# Nanobody mutations against a DUF4327 family protein from Oscillatoriales

The surface this nanobody covered on its target, a DUF4327 family protein from Oscillatoriales, ran from a glutamate-rich helix through a loop and another helix to an acidic strand and tail, with hydrophobic side chains scattered among the charges. All structures and binding outcomes here were computed, and none was checked by experiment.

Target sequence: MTQQVIHPMVKMQRQVRSLVESNLIKPSDSLWKIALLYGDEWPHWKKELLEFGFTTQDPISDLLAVEAWEEE

Starting nanobody: QVQLVESGGGLVQAGGSLRLSCGASGTSYSVNPNGWYRQASGKQRELVASISESGRKAYADSVKGRFTISRDNAKNTVYLQMNSLKPEDTAVYYCKANDTTYDDGISYWGQGTQVTVSS

Structure prediction before any mutation:
């Protein structure tokens, strides 16, 4: 089976969307809440979010709204 | 102390185009405009597009393929080219900037510019 290369931010979105659908977090919660997904890797993923113009205080719904991630 | 100034809004026919601009005024070069959000009447503010200093971009589904965000680092200015406008794009458009002094980022918001798309 051929594996498609998935953008890392799309993987984050899928994991976060799963938590929202399970009612573990809400779309209105701050992005800080997703730190629990990443443990020791949170500083890296926080930096990626900041690079795309998010802050950790922004709502999770802003992350989930993105459909296109461009690297250039 | 720091002010974000949006411009380029207005009334336009469906199918038309507008270009929004946002610059930071004031003396803090750590405040970098990096995104556009919009709020239609009775709705919550939503992301439209964002851009990093390195040119990495994110677009919401509703504007993908129609809007293009860009940045002039020398002017510390961010732009939103809006093409193929639809009545659903009617909203107040807000510029957002992050203060890079803080690791977690602190957001600053402009006062907004009205975009109205008539059918």

Numbering is sequential along each chain, with no antibody scheme, and every mutation is in the binder. At the start, binder K57 and Y59 in CDR2 paired their backbones with the target strand at E67, A68 and E70. Binder R56 reached target E48 and E71, framework L47 lay against target F54, and CDR3 met the target around K46, G53 and D58. Each step was built on and compared with the incumbent, meaning the best design so far.

Step 1. The sequence containing I51L was predicted to bind more loosely than the starting design, which was kept. This CDR2 isoleucine had no consistent target contact, and leucine only grazed target E51 and F52. Such marginal contacts did not explain the loss.

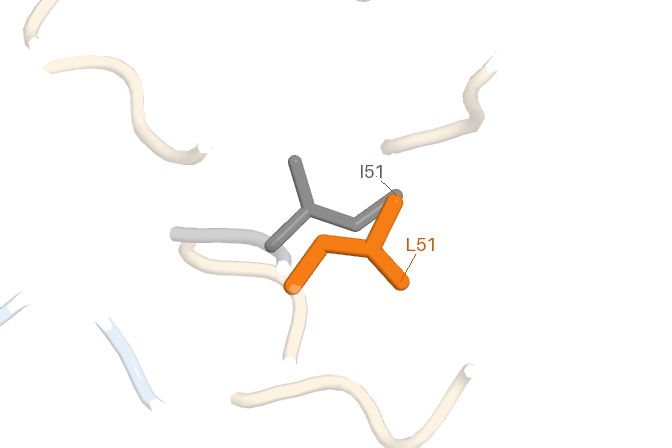
I51L is shown with the old side chain gray and the new one orange; target residues, blue in close-ups, are too distant to appear here. Only one of the repeated predictions is pictured each time, with dashes for its possible hydrogen bonds; only those that persist from model to model count as bonds in the text.

Step 2. Predicted binding after S52R was far weaker, and the mutation was dropped. The small CDR2 serine had brushed target E51, whereas the arginine variant could not be placed reliably. A positive charge looks attractive beside glutamate, but there may have been too little room for so long a side chain.

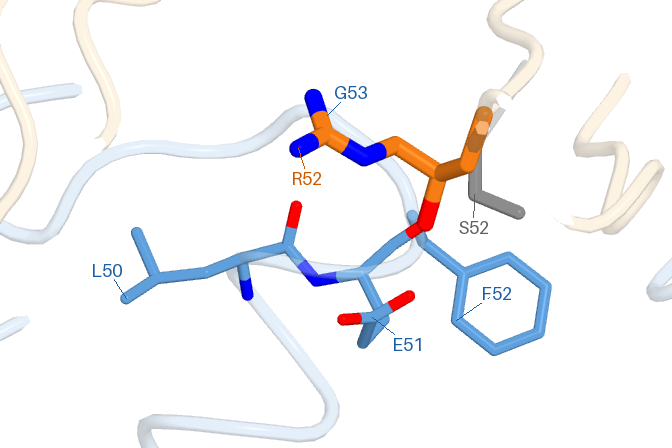
S52R is shown with target L50, E51, F52 and G53.

Step 3. The modelled interface after N98T was plausibly more stable, and this design became the incumbent. In CDR3, asparagine's hydrogen bond to the target G53 backbone gave way to threonine resting against target L50, a suitable partner for its methyl group. Binder A58 also gained contact with target F52, although binder R56 lost its salt bridge to target E71 and binder Y59 its packing against target A68. The new nonpolar contacts may have outweighed those losses.

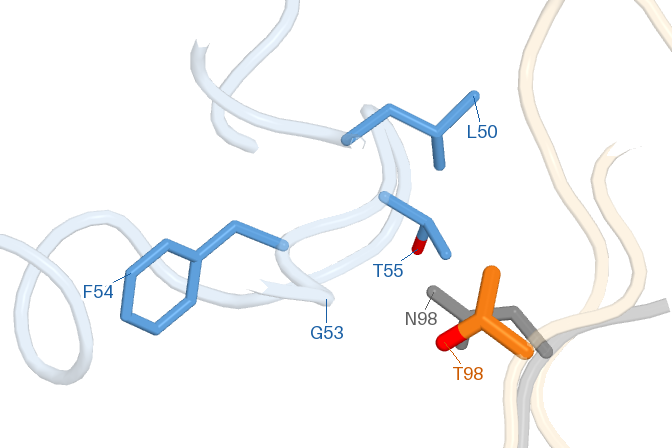
N98T is shown with target L50, G53, F54 and T55.

Step 4. Following N34D, the target was expected to be bound about as well as by the incumbent, which stayed. Both side chains at this CDR1 position only skimmed target G53. Binder R56 regained its bridge to target E71 and binder D104 made a backbone hydrogen bond with target T56, without a net benefit.

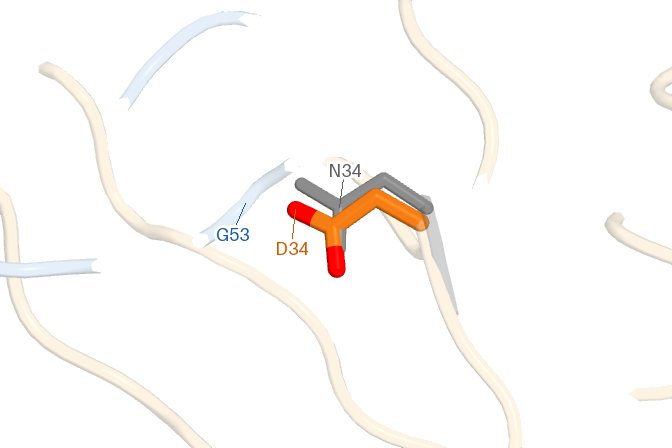
N34D is shown with target G53.

Step 5. Adding D103T was predicted to make little difference to binding, and it was not kept. The CDR3 aspartate had formed a salt bridge with target K46, while threonine made only glancing contact with target K46 and L50. The bridge may have been dispensable because binder D104 also paired with that lysine.

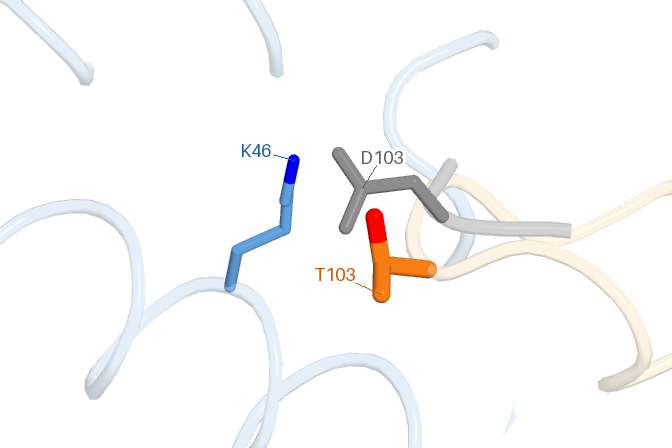
D103T is shown with target K46.

Step 6. The sequence containing T98Y bound more loosely in the prediction, so threonine stayed. Tyrosine kept the contact with target L50 and extended to G53, but binder A58 lost touch with target F52. The large ring may have shifted the binder enough to disturb packing elsewhere.

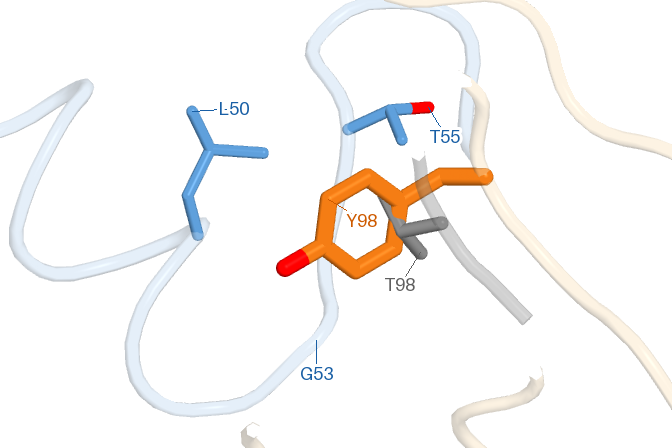
T98Y is shown with target L50, G53 and T55.

Step 7. Computed binding after S54Y and A58W was far weaker, and both were discarded. In CDR2, S54 had lightly touched target E51, while A58 had nestled against target F52, V66 and W69. No dependable binding arrangement emerged for the variant. Tryptophan probably overfilled the alanine's hydrophobic site, though neither mutation was tested alone.

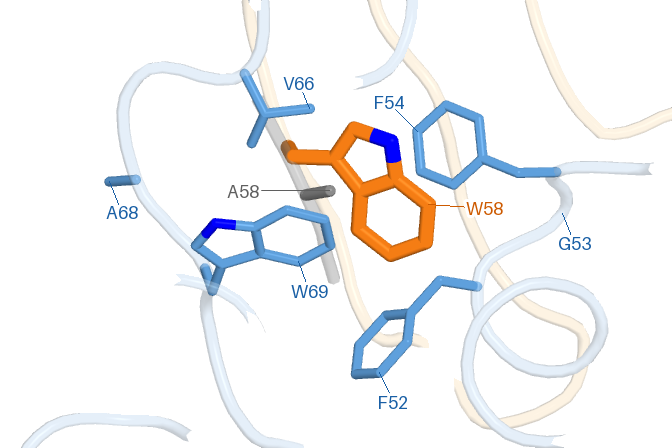
A58W is shown with target F52, G53, F54, V66, A68 and W69.

Step 8. The modelled interface after G105L was plausibly much less stable, and the incumbent stood. This CDR3 glycine had been just within reach of target L50 and T55, and leucine pressed against L50. That added contact did not explain the large loss; perhaps the loop needed glycine's flexibility or small size.

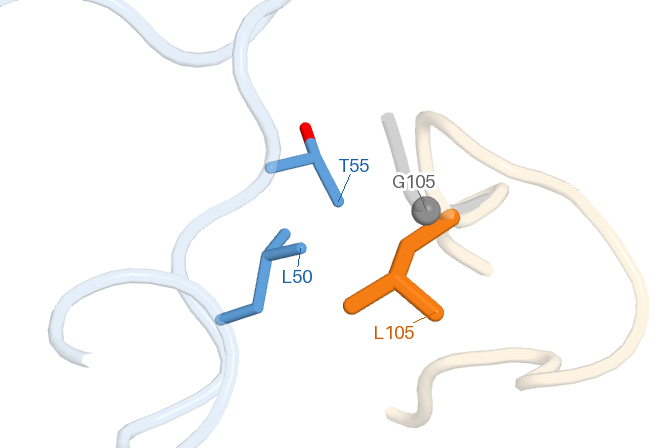
G105L is shown with target L50 and T55.

Step 9. Following S52Y and K57R, the target was predicted to be bound far worse than by the incumbent, so neither was kept. Tyrosine lay against target E51, as serine did in the incumbent. Arginine preserved the backbone hydrogen bond with target E70 and added a salt bridge to it. However, binder R56 traded its bridge with target E51 for one with E71, and binder A58 lost target F52. Crowding at position 52 would fit step 2, but K57R could have contributed.

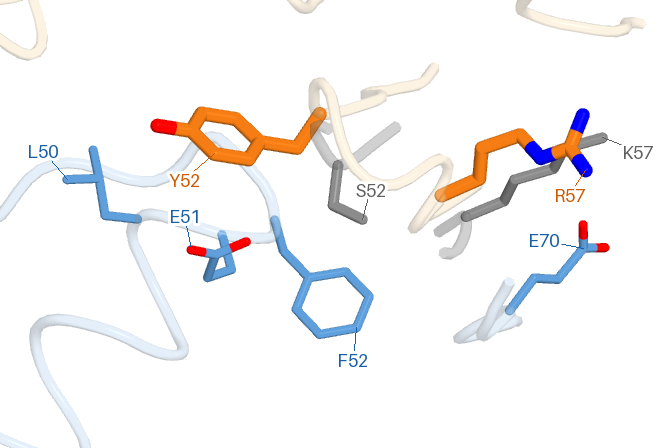
K57R and S52Y are shown with target L50, E51, F52 and E70.

Step 10. Adding D104N left expected binding about the same, and aspartate was retained. Its salt bridge from CDR3 to target K46 became a hydrogen bond, the asparagine settled against target T56, and binder R56 regained its bridge to target E71. These contacts may have offset the missing charge.

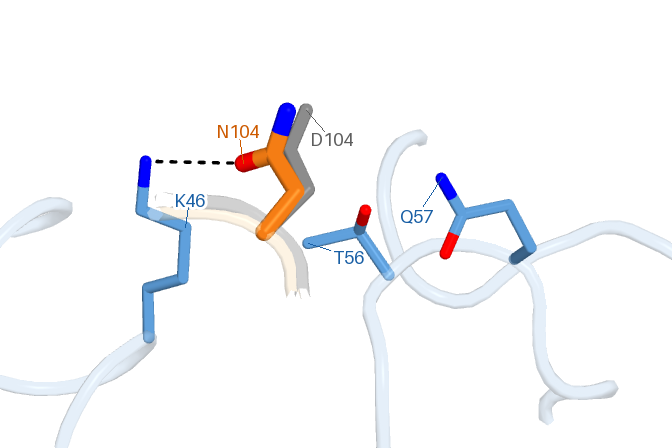
D104N is shown with target K46, T56 and Q57.

Step 11. The sequence containing S52N and R56K was predicted to bind more loosely and was set aside. Asparagine kept contact with target E51 and added F52. Lysine still lay against target F52 and E71, but formed a salt bridge with E71 in place of arginine's bridges to E48 and E51. Arginine's broad charged head may span those helix glutamates better, although the pair of mutations left the cause open.

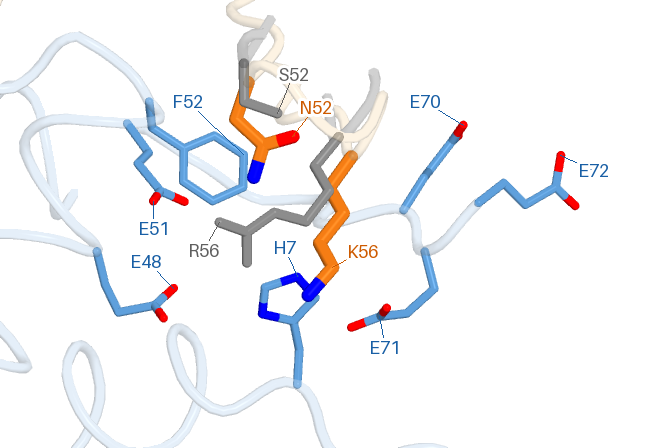
R56K and S52N are shown with target residues including E48, E51, F52 and E71.

Step 12. Predicted binding after R56K and Y102R was weaker, and the incumbent remained. In CDR3, Y102 had grazed target L50, and arginine there found no lasting partner. K56 again bridged to target E71 instead of E48 and E51, which strengthened the suspicion against R56K without isolating it.

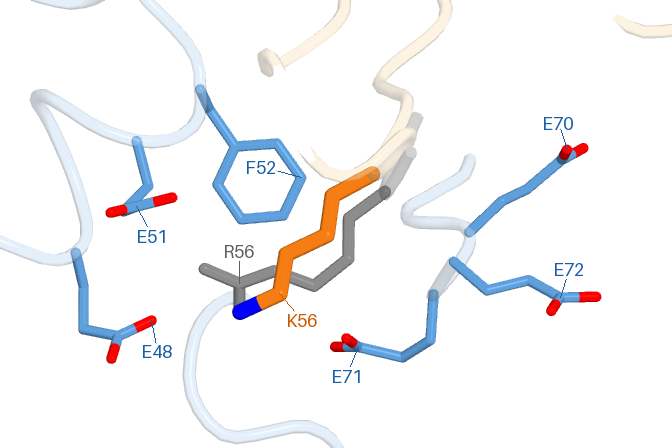
R56K is shown with target residues including E48, E51, F52 and E71.

Step 13. The computed interface after A58P was plausibly far less stable, so alanine stayed. It had fitted against target F52, V66 and W69, whereas the proline variant gave no trustworthy model of the complex. Proline restricts the backbone and lacks an amide hydrogen, so it may have distorted the segment where binder K57 and Y59 paired with the target strand.

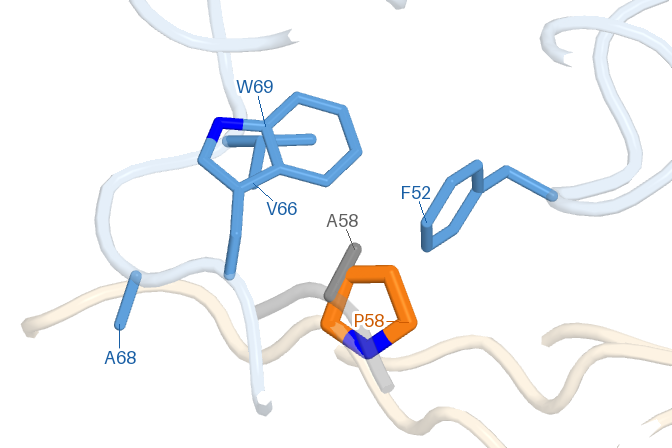
A58P is shown with target F52, V66, A68 and W69.

Step 14. Following S50M and R56K, the target was expected to be bound less well than by the incumbent, and both were dropped. Methionine replaced the CDR2 serine's hydrogen bond to the target F52 backbone with packing against G53 and F54. K56 once more bridged to target E71 and missed E48 and E51. New hydrogen bonds from binder Y37, T98 and D104 to target D62, G53 and T56, respectively, did not rescue the variant. Either mutation could have been costly.

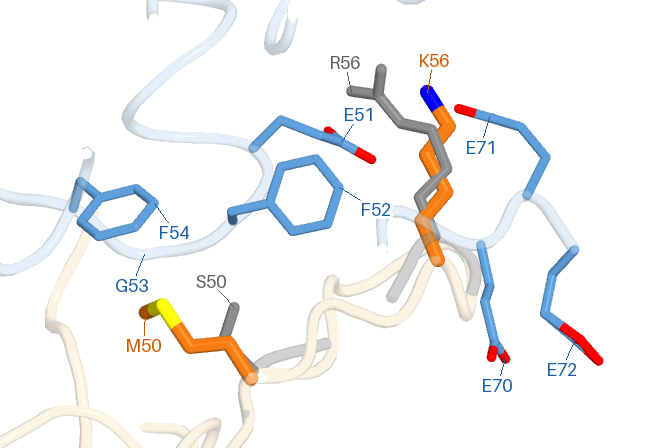
R56K and S50M are shown with target residues including E51, F52, G53, F54 and E71.

Step 15. Adding D103N made no appreciable difference to predicted binding, and it was not carried forward. The salt bridge to target K46 gave way to faint contact with K46 and L50. As with threonine in step 5, the charge here appeared optional while binder D104 remained.

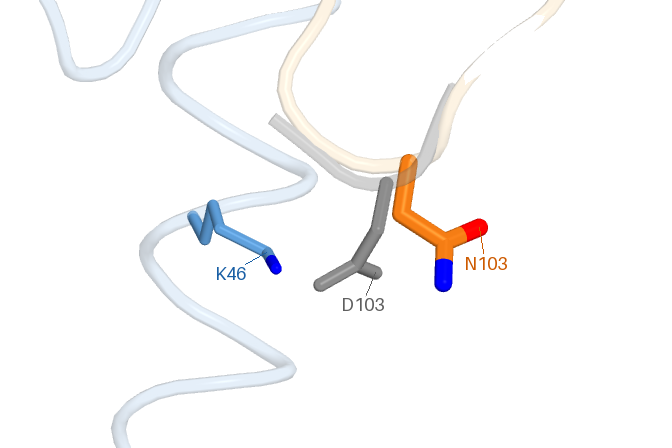
D103N is shown with target K46.

Step 16. The sequence containing S107A was predicted to bind more tightly and became the incumbent, carrying N98T with it. Serine and alanine at this CDR3 position both sat at the fringe of target T55 and D58. Elsewhere, binder R56 regained its bridge to target E71 and binder D104 made a backbone hydrogen bond with target T56. Alanine may have helped the loop settle, but the same gains brought no benefit in step 4, so they were not a full explanation.

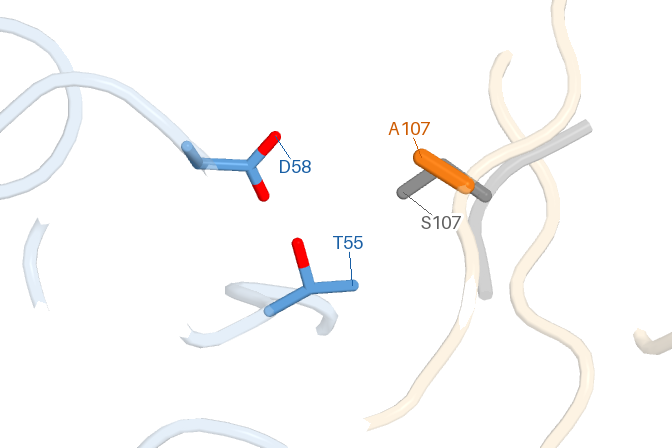
S107A is shown with target T55 and D58.

Step 17. Computed binding after V31S and N34M was stronger, and both joined the incumbent. In CDR1, position 31 had no persistent target contact before or after, and methionine lost asparagine's slight touch on target G53. Nearby, binder P33 came to rest against target E51 and G53, while framework D61 recovered a backbone hydrogen bond with target A65. The benefit was probably indirect, through repositioning of CDR1, and could not be assigned to either mutation.

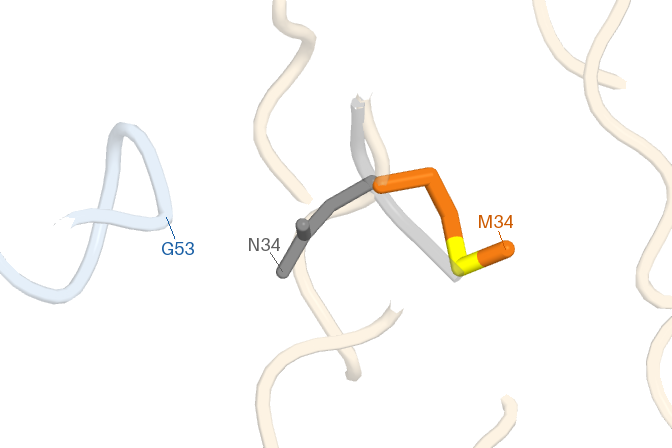
N34M is shown with target G53.

Step 18. The modelled interface after P33H was plausibly much less stable, and proline was kept. Histidine held the contact with target G53 but lost E51, and binder A58 separated from target F52. Proline's compact, rigid ring may have both shaped CDR1 and fitted the end of the target helix.

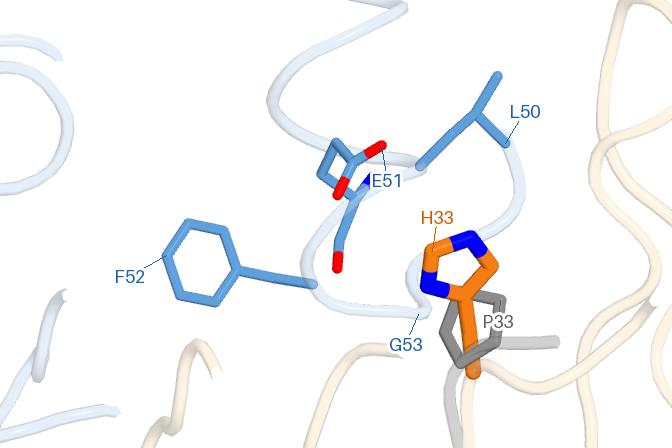
P33H is shown with target L50, E51, F52 and G53.

Step 19. Following S54K and D104W, the target was predicted to be bound about as well as by the incumbent, which stayed. Lysine, like serine, only brushed target E72. Tryptophan gave up the salt bridge to target K46 and the side-chain hydrogen bond to T56 but kept the backbone bond and packing with T56, while binder D103 gained packing against target K46. As in step 10, position 104 seemed not to need a charge.

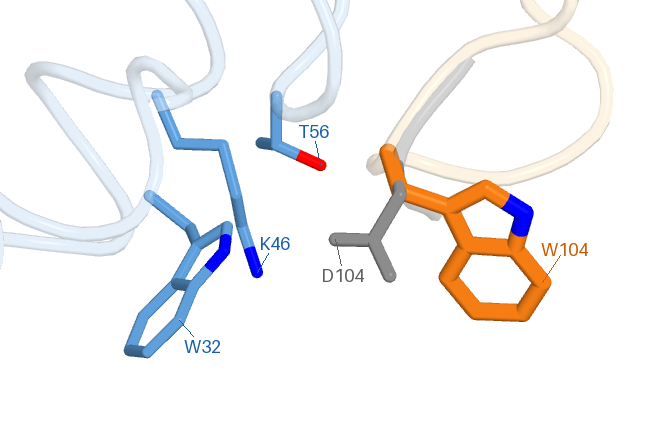
D104W is shown with target W32, K46 and T56.

The best design overall came from step 17 and carried V31S, N34M, N98T and S107A. It was predicted to bind far better than the start, with a confidently modelled interface.

Final sequence: QVQLVESGGGLVQAGGSLRLSCGASGTSYSSNPMGWYRQASGKQRELVASISESGRKAYADSVKGRFTISRDNAKNTVYLQMNSLKPEDTAVYYCKATDTTYDDGIAYWGQGTQVTVSS

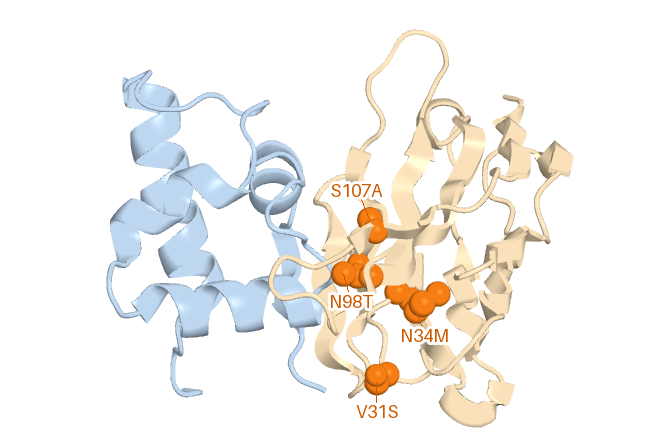
The final complex is shown with the target pale blue, the binder pale orange and the side chains that differ from the start as orange spheres.

For this target, the predictions favored a binder whose K57 and Y59 backbones paired with the target strand, with a small alanine at 58 against target F52, V66 and W69. They favored arginine at binder position 56 for reaching target E48, E51 and E71, although lysine was only tried alongside other mutations. Around this core, the preferred binder had serine at 50 for a hydrogen bond to the target backbone, a small serine at 52, and proline at 33 against target E51 and G53. Framework Y37, L47, D61 and K64, and K96 in CDR3, also contacted the target but were never varied.

In CDR3 the predictions favored compact residues: threonine at 98, glycine at 105 and alanine at 107. Either acidic charge at 103 or 104 could be removed, though losing both was untested. In CDR1, serine at 31 and methionine at 34 helped as a pair without steady contacts of their own. The changes to avoid were bulky side chains at binder positions 33, 52, 98, 105 and probably 58, and proline at 58.